A nanobody against a cupin domain protein

A loop phenylalanine, set between a proline and a histidine, is the landmark of this site on a cupin domain-containing protein from Pseudomonadota. Every structure here is predicted, and every outcome is computed from those structures rather than measured.

Target: MKALTMRFDANDCLHLGADLSVSRGSNASPFHGFAGFTFTPVSMAGDAPHGGEMHPDGDEILYVVAGRIAVTLELDEVQTIEVGPGQGLIVPRGVWHKVHVLAPAEMVTLSPGPKLEFRAPR

Starting nanobody: QVQLVESGGGLVQAGGSLRLSCAASGFTSPPIISAWYRQAPGKEREWVAAIFGGGDITRYADSVKGRFTISRDNAKNTVYLQMNSLKPEDTAVYYCNVWGFGRSRTLGNYWGQGTQVTVSA

Modelled complex:
């Protein structure tokens, strides 16, 4: 069967299946809920209210197109890494992290699913 | 335009119950995080409870754990806070908060205007 080609934009998210297929995802769960990866373009003007997030099912990619973020990761030692335009960050499976917006950001996330854990808002 | 409308506040005696509602409109998808905050006179706003949109994940501040329950009705796009065993220290303006995608598809924090809860001794 011939692969479907289609333009998408920041209002779309995509599911990347374990079989390497790509299909349109659901805006209802742009960062979780699919057993595979969800590719999501994101405009972030400010920090999420939660106290941190963690993906138990796989590694996550954050890639910044414009703006700047700082990601605090609870590795063996807590690290804070700034990510600017043209840069990305791999967030390892099971690592609690928090994204801080230093300048309003346009970015892409590849989030593994189906699970996503959150800490209480601050 | 995004709109959050709280209701259900009022005056109640200690030990009583109230149920707050937050009706949400204008979002392009279900909220990712819905939460309740409160602010007592002369104090900083504090977080009370949160529910995460796509899952059955709920979290509570220690001061309300076991007494308050956050829930949502997806069909009505409404988030609830059931408040039981109310105490005078629960007296505050309660605010609905949503983290989600508005009309511009920009992920942001949206706030309601608040509803007053007063618990008398």
């Amino acid at each position: 069967m011939k692969a479907l080609t289609m333009r998408f934009d920041a209002n779309d998210c995509l599911h990347l299946g374990a079989d390497l297929s790509v299909s349109r995802g659901s805006n209802a769960s742009p960062f979780h809920g699919f057993a595979g990866f969800t590719f999501t373009p994101v405009s972030m003007a400010g920090d999420a209210p939660h106290g941190g997030e963690m993906h138990p099912d796989g590694d996550e990619i954050l890639y910044v197109v414009a703006g700047r973020i700082a990601v605090t990761l609870e590795l063996d030692e807590v690290q804070t890494i700034e990510v600017g335009p043209g840069q990305g960050l791999i967030v390892p499976r099971g690592v609690w992290h928090k994204v801080h917006v230093l300048a309003p950001a346009e970015m892409v996330t590849l989030s593994p699913g189906p699970k996503l854990e959150f800490r209480a808002p601050r | 335009q995004v709109q959050l409308v709280e209701s259900g506040g009022g005056l109640v005696q200690a030990g009583g119950s109230l149920r707050l509602s937050c009706a949400a409109s204008g979002f392009t998808s279900p909220p990712i995080i819905s939460a309740w905050y409160r602010q007592a006179p002369g104090k900083e706003r504090e977080w009370v409870a949160a529910i995460f949109g796509g899952g059955d994940i709920t979290r509570y501040a220690d001061s309300v754990k076991g007494r308050f329950t956050i829930s949502r009705d997806n069909a009505k796009n409404t988030v609830y806070l059931q408040m039981n065993s109310l105490k005078p220290e629960d007296t505050a303006v309660y605010y609905c908060n949503v983290w989600g995608f508005g009309r511009s598809r920009t992920l942001g924090n949206y706030w309601g205007q608040g509803t007053q809860v007063t618990v008398s001794a």

Numbering runs sequentially along each chain, not by an antibody scheme. Changes are always in the nanobody, and each step is compared with the baseline, the best design so far.

Step 1. With Phe101 to Leu and Leu107 to Ala, both in CDR3, predicted binding falls below the baseline. Phe101 rests on target Pro30, whereas leucine finds no steady partner. Ala107 keeps the backbone hydrogen bond to target Ser43 and adds one to Ala45, but gives up leucine's packing against Phe31, Val42 and Met44. Backbone pairing apparently cannot make up for the lost hydrophobic contact.

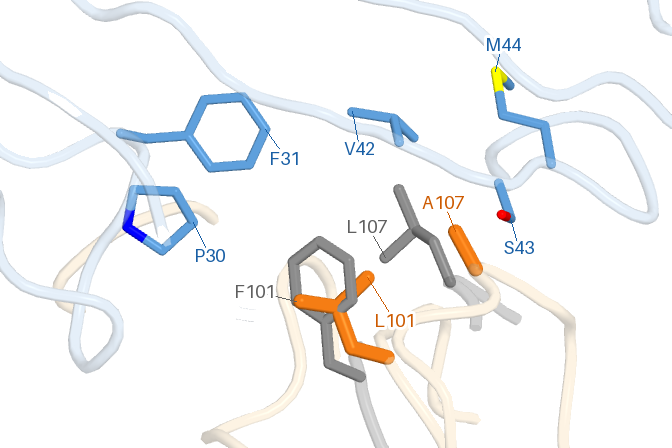
Leu107 to Ala and Phe101 to Leu, with old side chains gray, new ones orange, and target Pro30, Phe31, Val42, Ser43 and Met44 blue. In every panel, a dashed line is a polar contact in that particular model; some don't hold up in repeat predictions, and the text doesn't count them.

Step 2. Introduce Ile32 to Thr in CDR1, Arg59 to Tyr in CDR2 and Leu107 to Ala, and the models give a decline in binding. Tyr59 preserves arginine's hydrogen bond to the target Phe118 backbone and adds packing there. However, Thr32 lets go of target Phe31 and Ala107 only grazes Ser43, so the Phe31 ring loses both partners, a plausible cause. Binder Arg105 also loses its bond to target Asn27.

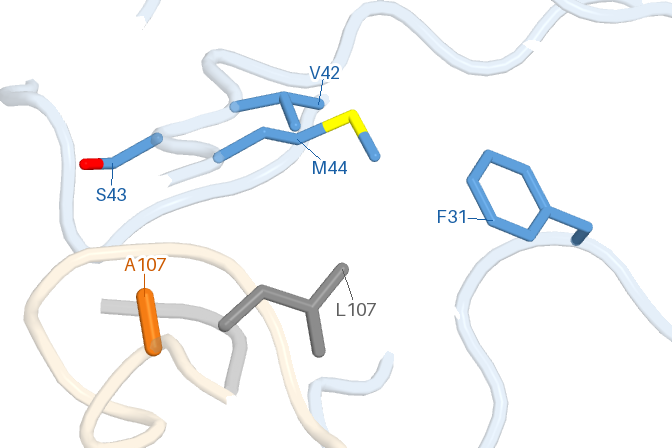
Leu107 to Ala, shown with target Phe31, Val42, Ser43 and Met44.

Step 3. Change Ile33 to Met, Gly54 to Pro and Arg105 to His, and predicted binding is enhanced. In CDR1, the longer, flexible Met33 extends isoleucine's contact with target His50 to Pro49 and Pro121. In CDR2, Pro54 settles against target His32, which glycine only brushes. His105 trades a hydrogen bond to target Asn27 for bonds to Asn11 and the Pro41 backbone. The credit cannot be divided, and all three enter the baseline.

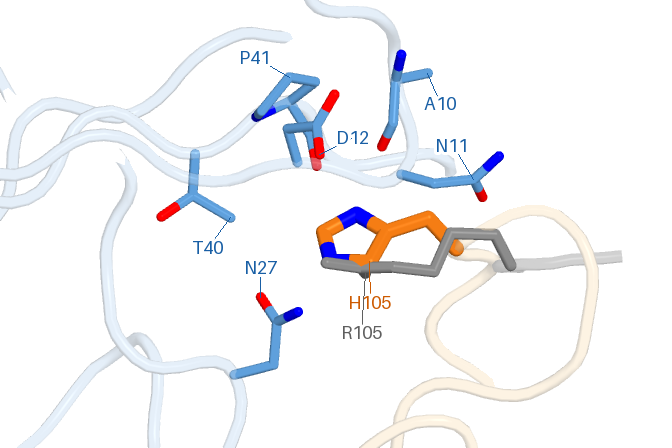
Arg105 to His among target Ala10, Asn11, Asp12, Asn27, Thr40 and Pro41.

Step 4. Relative to this baseline, Met33 to Leu with His105 to Ile makes a poorer predicted binder. Branched Leu33 holds target Pro49 but misses His50 and Pro121. Ile105 still lies against target Ala10 and Asn11, without histidine's hydrogen bonds. Nearby, binder Ile32 slips from target Phe31 and Phe118 to Pro30, so the cost may be spread widely.

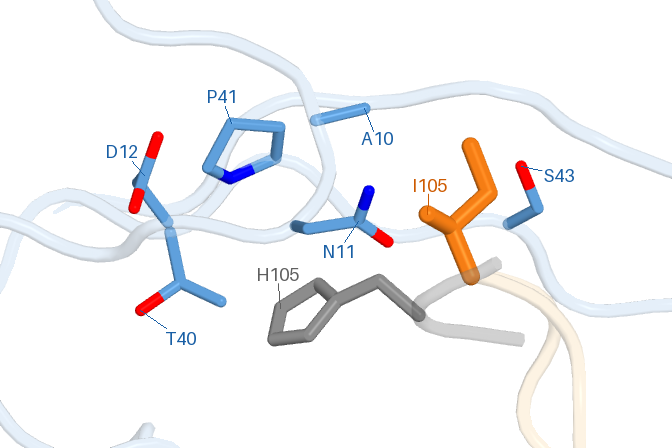
His105 to Ile near target Ala10, Asn11, Asp12, Thr40, Pro41 and Ser43.

Step 5. For His105 to Phe with Asn109 to Leu, computed binding seems level with the baseline, which stays. Phe105 retains only packing on target Asn11, and Leu109, in CDR3, touches target Pro49 as asparagine does. Histidine's hydrogen bonds therefore look dispensable, unless the leucine is compensating.

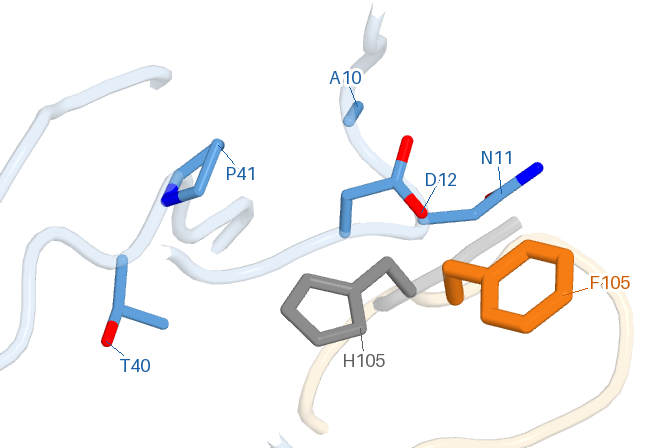
His105 to Phe beside target Ala10, Asn11, Asp12, Thr40 and Pro41.

Step 6. Introduce Pro30 to Arg in CDR1 and His105 to Arg, and there is no appreciable shift in predicted binding. Arg30 keeps proline's contact with target Ala28 and adds hydrogen bonds to that backbone and to target Ser29. Arg105 exchanges histidine's bonds for ones to target Asn27 and the Ser43 backbone. The new polar contacts bring no net gain, and neither change is kept.

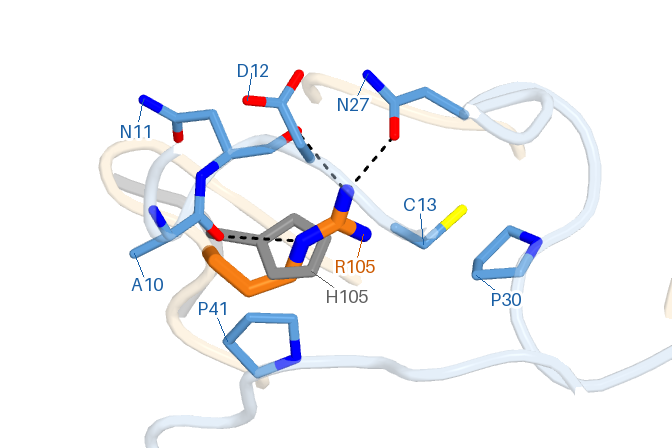
His105 to Arg, with surrounding target residues including Ala10, Asn11, Asn27 and Pro41.

Step 7. Change Met33 to Ile, His105 to Arg and Asn109 to Gly, and modelled binding is diminished. Ile33 falls short of target Pro121, and Gly109 has no side chain to offer Pro49. Arg105 remains well connected, bonding to target Ala10, Asn11 and Asn27. Since arginine is tolerated in step 6, suspicion falls on the two shortened residues.

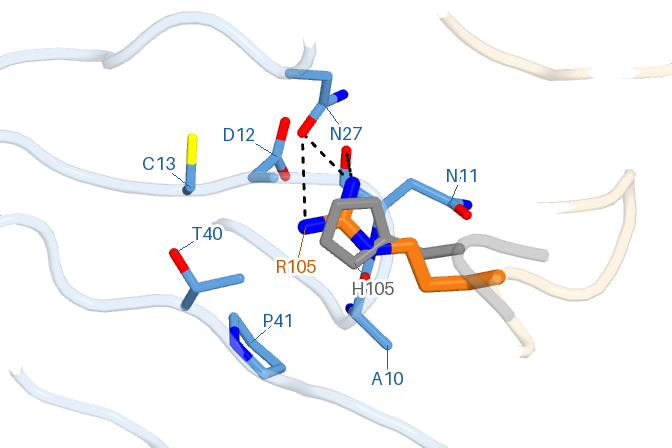
His105 to Arg against target residues including Ala10, Asn11, Asn27 and Pro41.

Step 8. Against the baseline, Phe101 to Leu with His105 to Phe makes a weaker binder in the models. Phe101 by now packs against target Phe31 and Val42, and leucine holds neither. Phe105 again keeps just target Asn11, as in the neutral step 5, which points to the missing ring at 101 as the likelier cause.

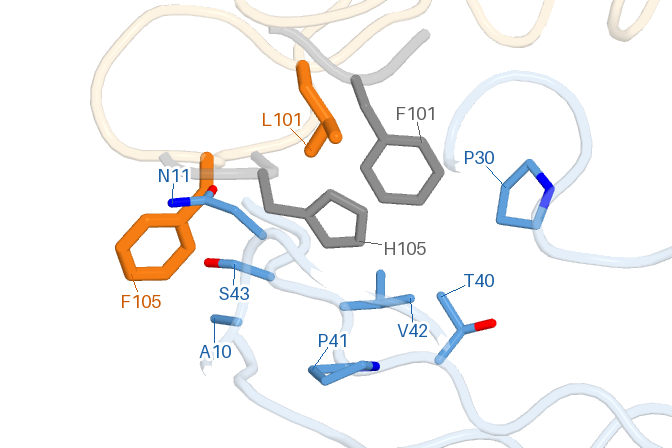
His105 to Phe and Phe101 to Leu, with target residues including Asn11, Pro30, Pro41 and Val42.

Step 9. With Pro30 to Ser and, in CDR3, Thr106 to Val, predicted binding rises above the baseline, and both are carried forward. Ser30 stays against target Ala28 and gains a hydrogen bond to its backbone, while Val106 skims target Ser43 just as threonine does. Arg30 also bonds to that backbone in step 6, without net benefit, so the bond is at best a partial explanation.

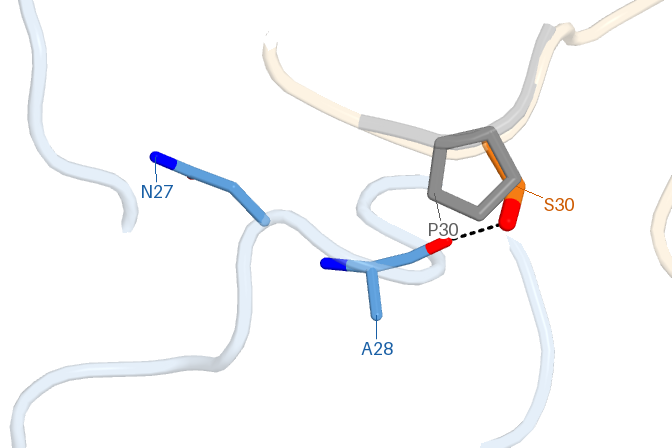
Pro30 to Ser next to target Asn27 and Ala28.

Step 10. Introduce Ser30 to Ile and, in CDR2, Phe52 to Gln, and the result is a drop in expected binding. Ile30 keeps both packing and a backbone bond with target Ala28. Phe52 spans target His50 and Phe118, whereas Gln52 leaves His50 and bonds to the Leu116 backbone. A polar amide is probably a poor substitute for a ring between two aromatic neighbours.

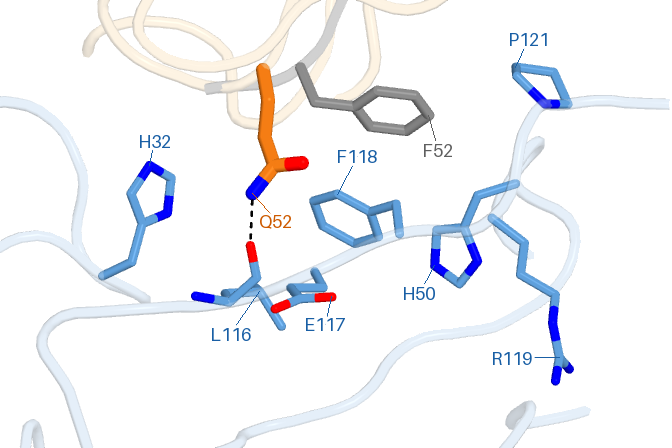
Phe52 to Gln amid target residues including His50, Leu116, Phe118 and Pro121.

Step 11. Change Ile57 to Ser in CDR2 and Arg103 to Thr in CDR3, and predicted binding improves, so both join the baseline. Ile57 makes only glancing contact with target Leu116 to Phe118, and neither Ser57 nor either residue at 103 has a steady partner. Any effect is presumably indirect. Binder Trp99 moves from target Met44 to His50, Leu107 regains target Phe31, and Ser30 loses its bond to Ala28.

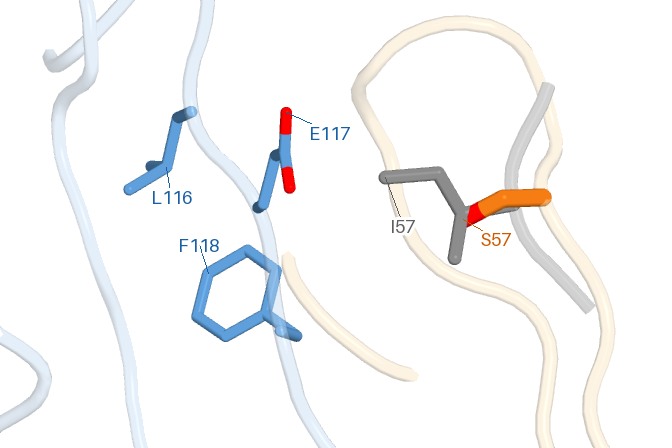
Ile57 to Ser alongside target Leu116, Glu117 and Phe118.

Step 12. Compared with the baseline, Ser29 to Asp in CDR1, with Ser104 to Trp and Leu107 to Met in CDR3, makes a poorer predicted binder. Asp29 adds target Pro30 to serine's contact with Asn27. Trp104 spreads over target Asp9, Ala10 and Asn11, where serine simply bonds to Asn11. Met107 keeps target Val42 and Met44 but loses Phe31. That loss may matter, but the contacts do not settle the cause.

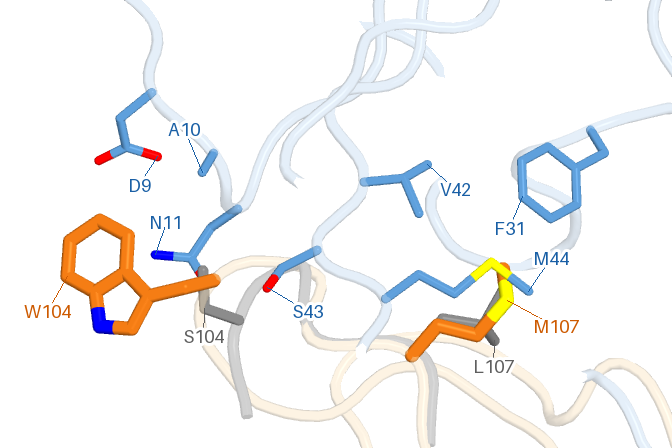
Leu107 to Met and Ser104 to Trp, with target Asp9, Ala10, Asn11, Phe31, Val42, Ser43 and Met44.

Step 13. For Pro54 to Phe with Phe101 to His, computed binding comes out lower than the baseline. Phe54 keeps target His32 and reaches Ser29, but abandons proline's contacts with Leu116 and Phe118. Phe101 covers target Pro30, Phe31 and Val42, while the smaller, more polar histidine scarcely meets Phe31. Binder Ile32 and Leu107 also leave that ring, suggesting that the whole hydrophobic cluster loosens.

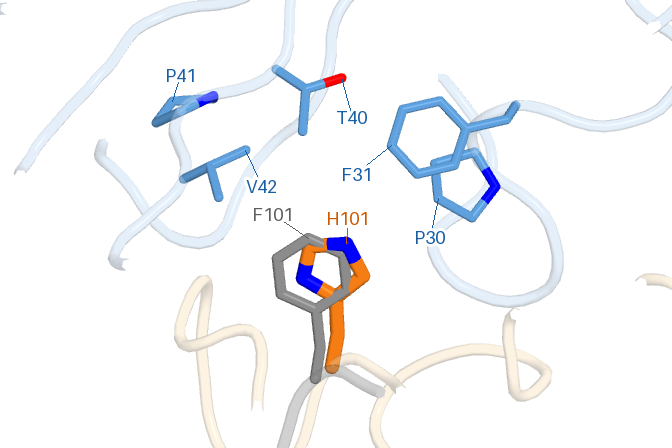
Phe101 to His facing target Pro30, Phe31, Thr40, Pro41 and Val42.

Step 14. Introduce Gly55 to Asp in CDR2, Phe101 to Tyr and Thr103 to Ser, and predicted binding declines. Asp55 gains just a fleeting touch on target His32, and position 103 still has no partner. Tyr101 exchanges phenylalanine's packing for marginal contact with target Thr40 and Val42, and binder Leu107 loses Phe31 and Val42. The added hydroxyl may sit badly on this nonpolar patch.

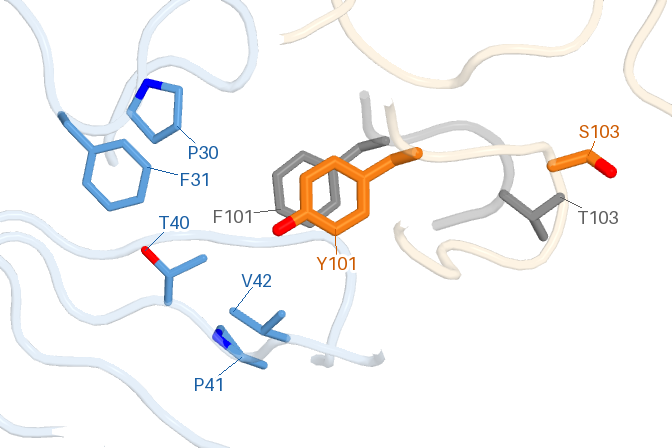
Phe101 to Tyr and Thr103 to Ser, with target Pro30, Phe31, Thr40, Pro41 and Val42.

Step 15. Change Ser30 to Gly and Phe101 to Tyr, and modelled binding weakens. Gly30 makes a backbone hydrogen bond with target Ala28, which serine now only brushes. Tyr101 again fails to pack firmly, and binder Leu107 again leaves target Phe31. The repetition implicates tyrosine, although it is never tested alone.

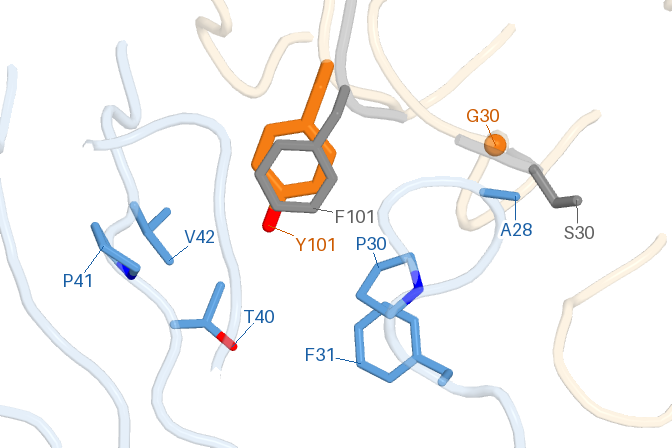
Phe101 to Tyr and Ser30 to Gly, with target Ala28, Pro30, Phe31, Thr40, Pro41 and Val42.

The best design is the one from step 11, carrying Ser30, Met33, Pro54, Ser57, Thr103, His105 and Val106. It is predicted to bind far better than the start, with a confidently modelled interface.

Final nanobody: QVQLVESGGGLVQAGGSLRLSCAASGFTSSPIMSAWYRQAPGKEREWVAAIFGPGDSTRYADSVKGRFTISRDNAKNTVYLQMNSLKPEDTAVYYCNVWGFGTSHVLGNYWGQGTQVTVSA

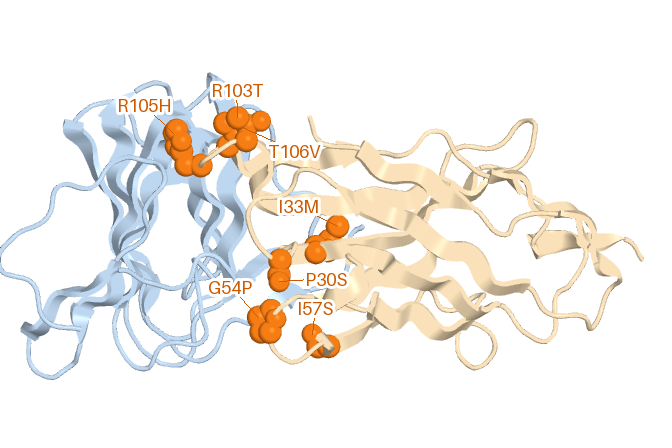
The whole final complex, with the target pale blue, the binder pale orange and side chains that differ from the start as orange spheres.

The predictions favor close hydrophobic packing on target Pro30, Phe31, Val42 and Met44, supplied by binder Phe101, Leu107 and Ile32 and braced by backbone pairing with target Ser43. Across target Pro49, His50, Phe118 and Pro121, they favor a long, flexible Met33 and aromatic Phe52 and Trp99, with compact Pro54 against target His32 and Leu116. Binder Trp47 and Arg59 hold the target's C-terminal stretch.

The polar edge near target Asn11 seems more forgiving, accepting histidine, arginine or phenylalanine at binder 105 in some combinations, and small polar residues suit binder 30, 57 and 103. Changes here always come in groups, so single preferences remain inferences. Still, the models argue against leucine, histidine or tyrosine at 101, alanine at 107, branched residues at 33, and trading established packing for an extra hydrogen bond.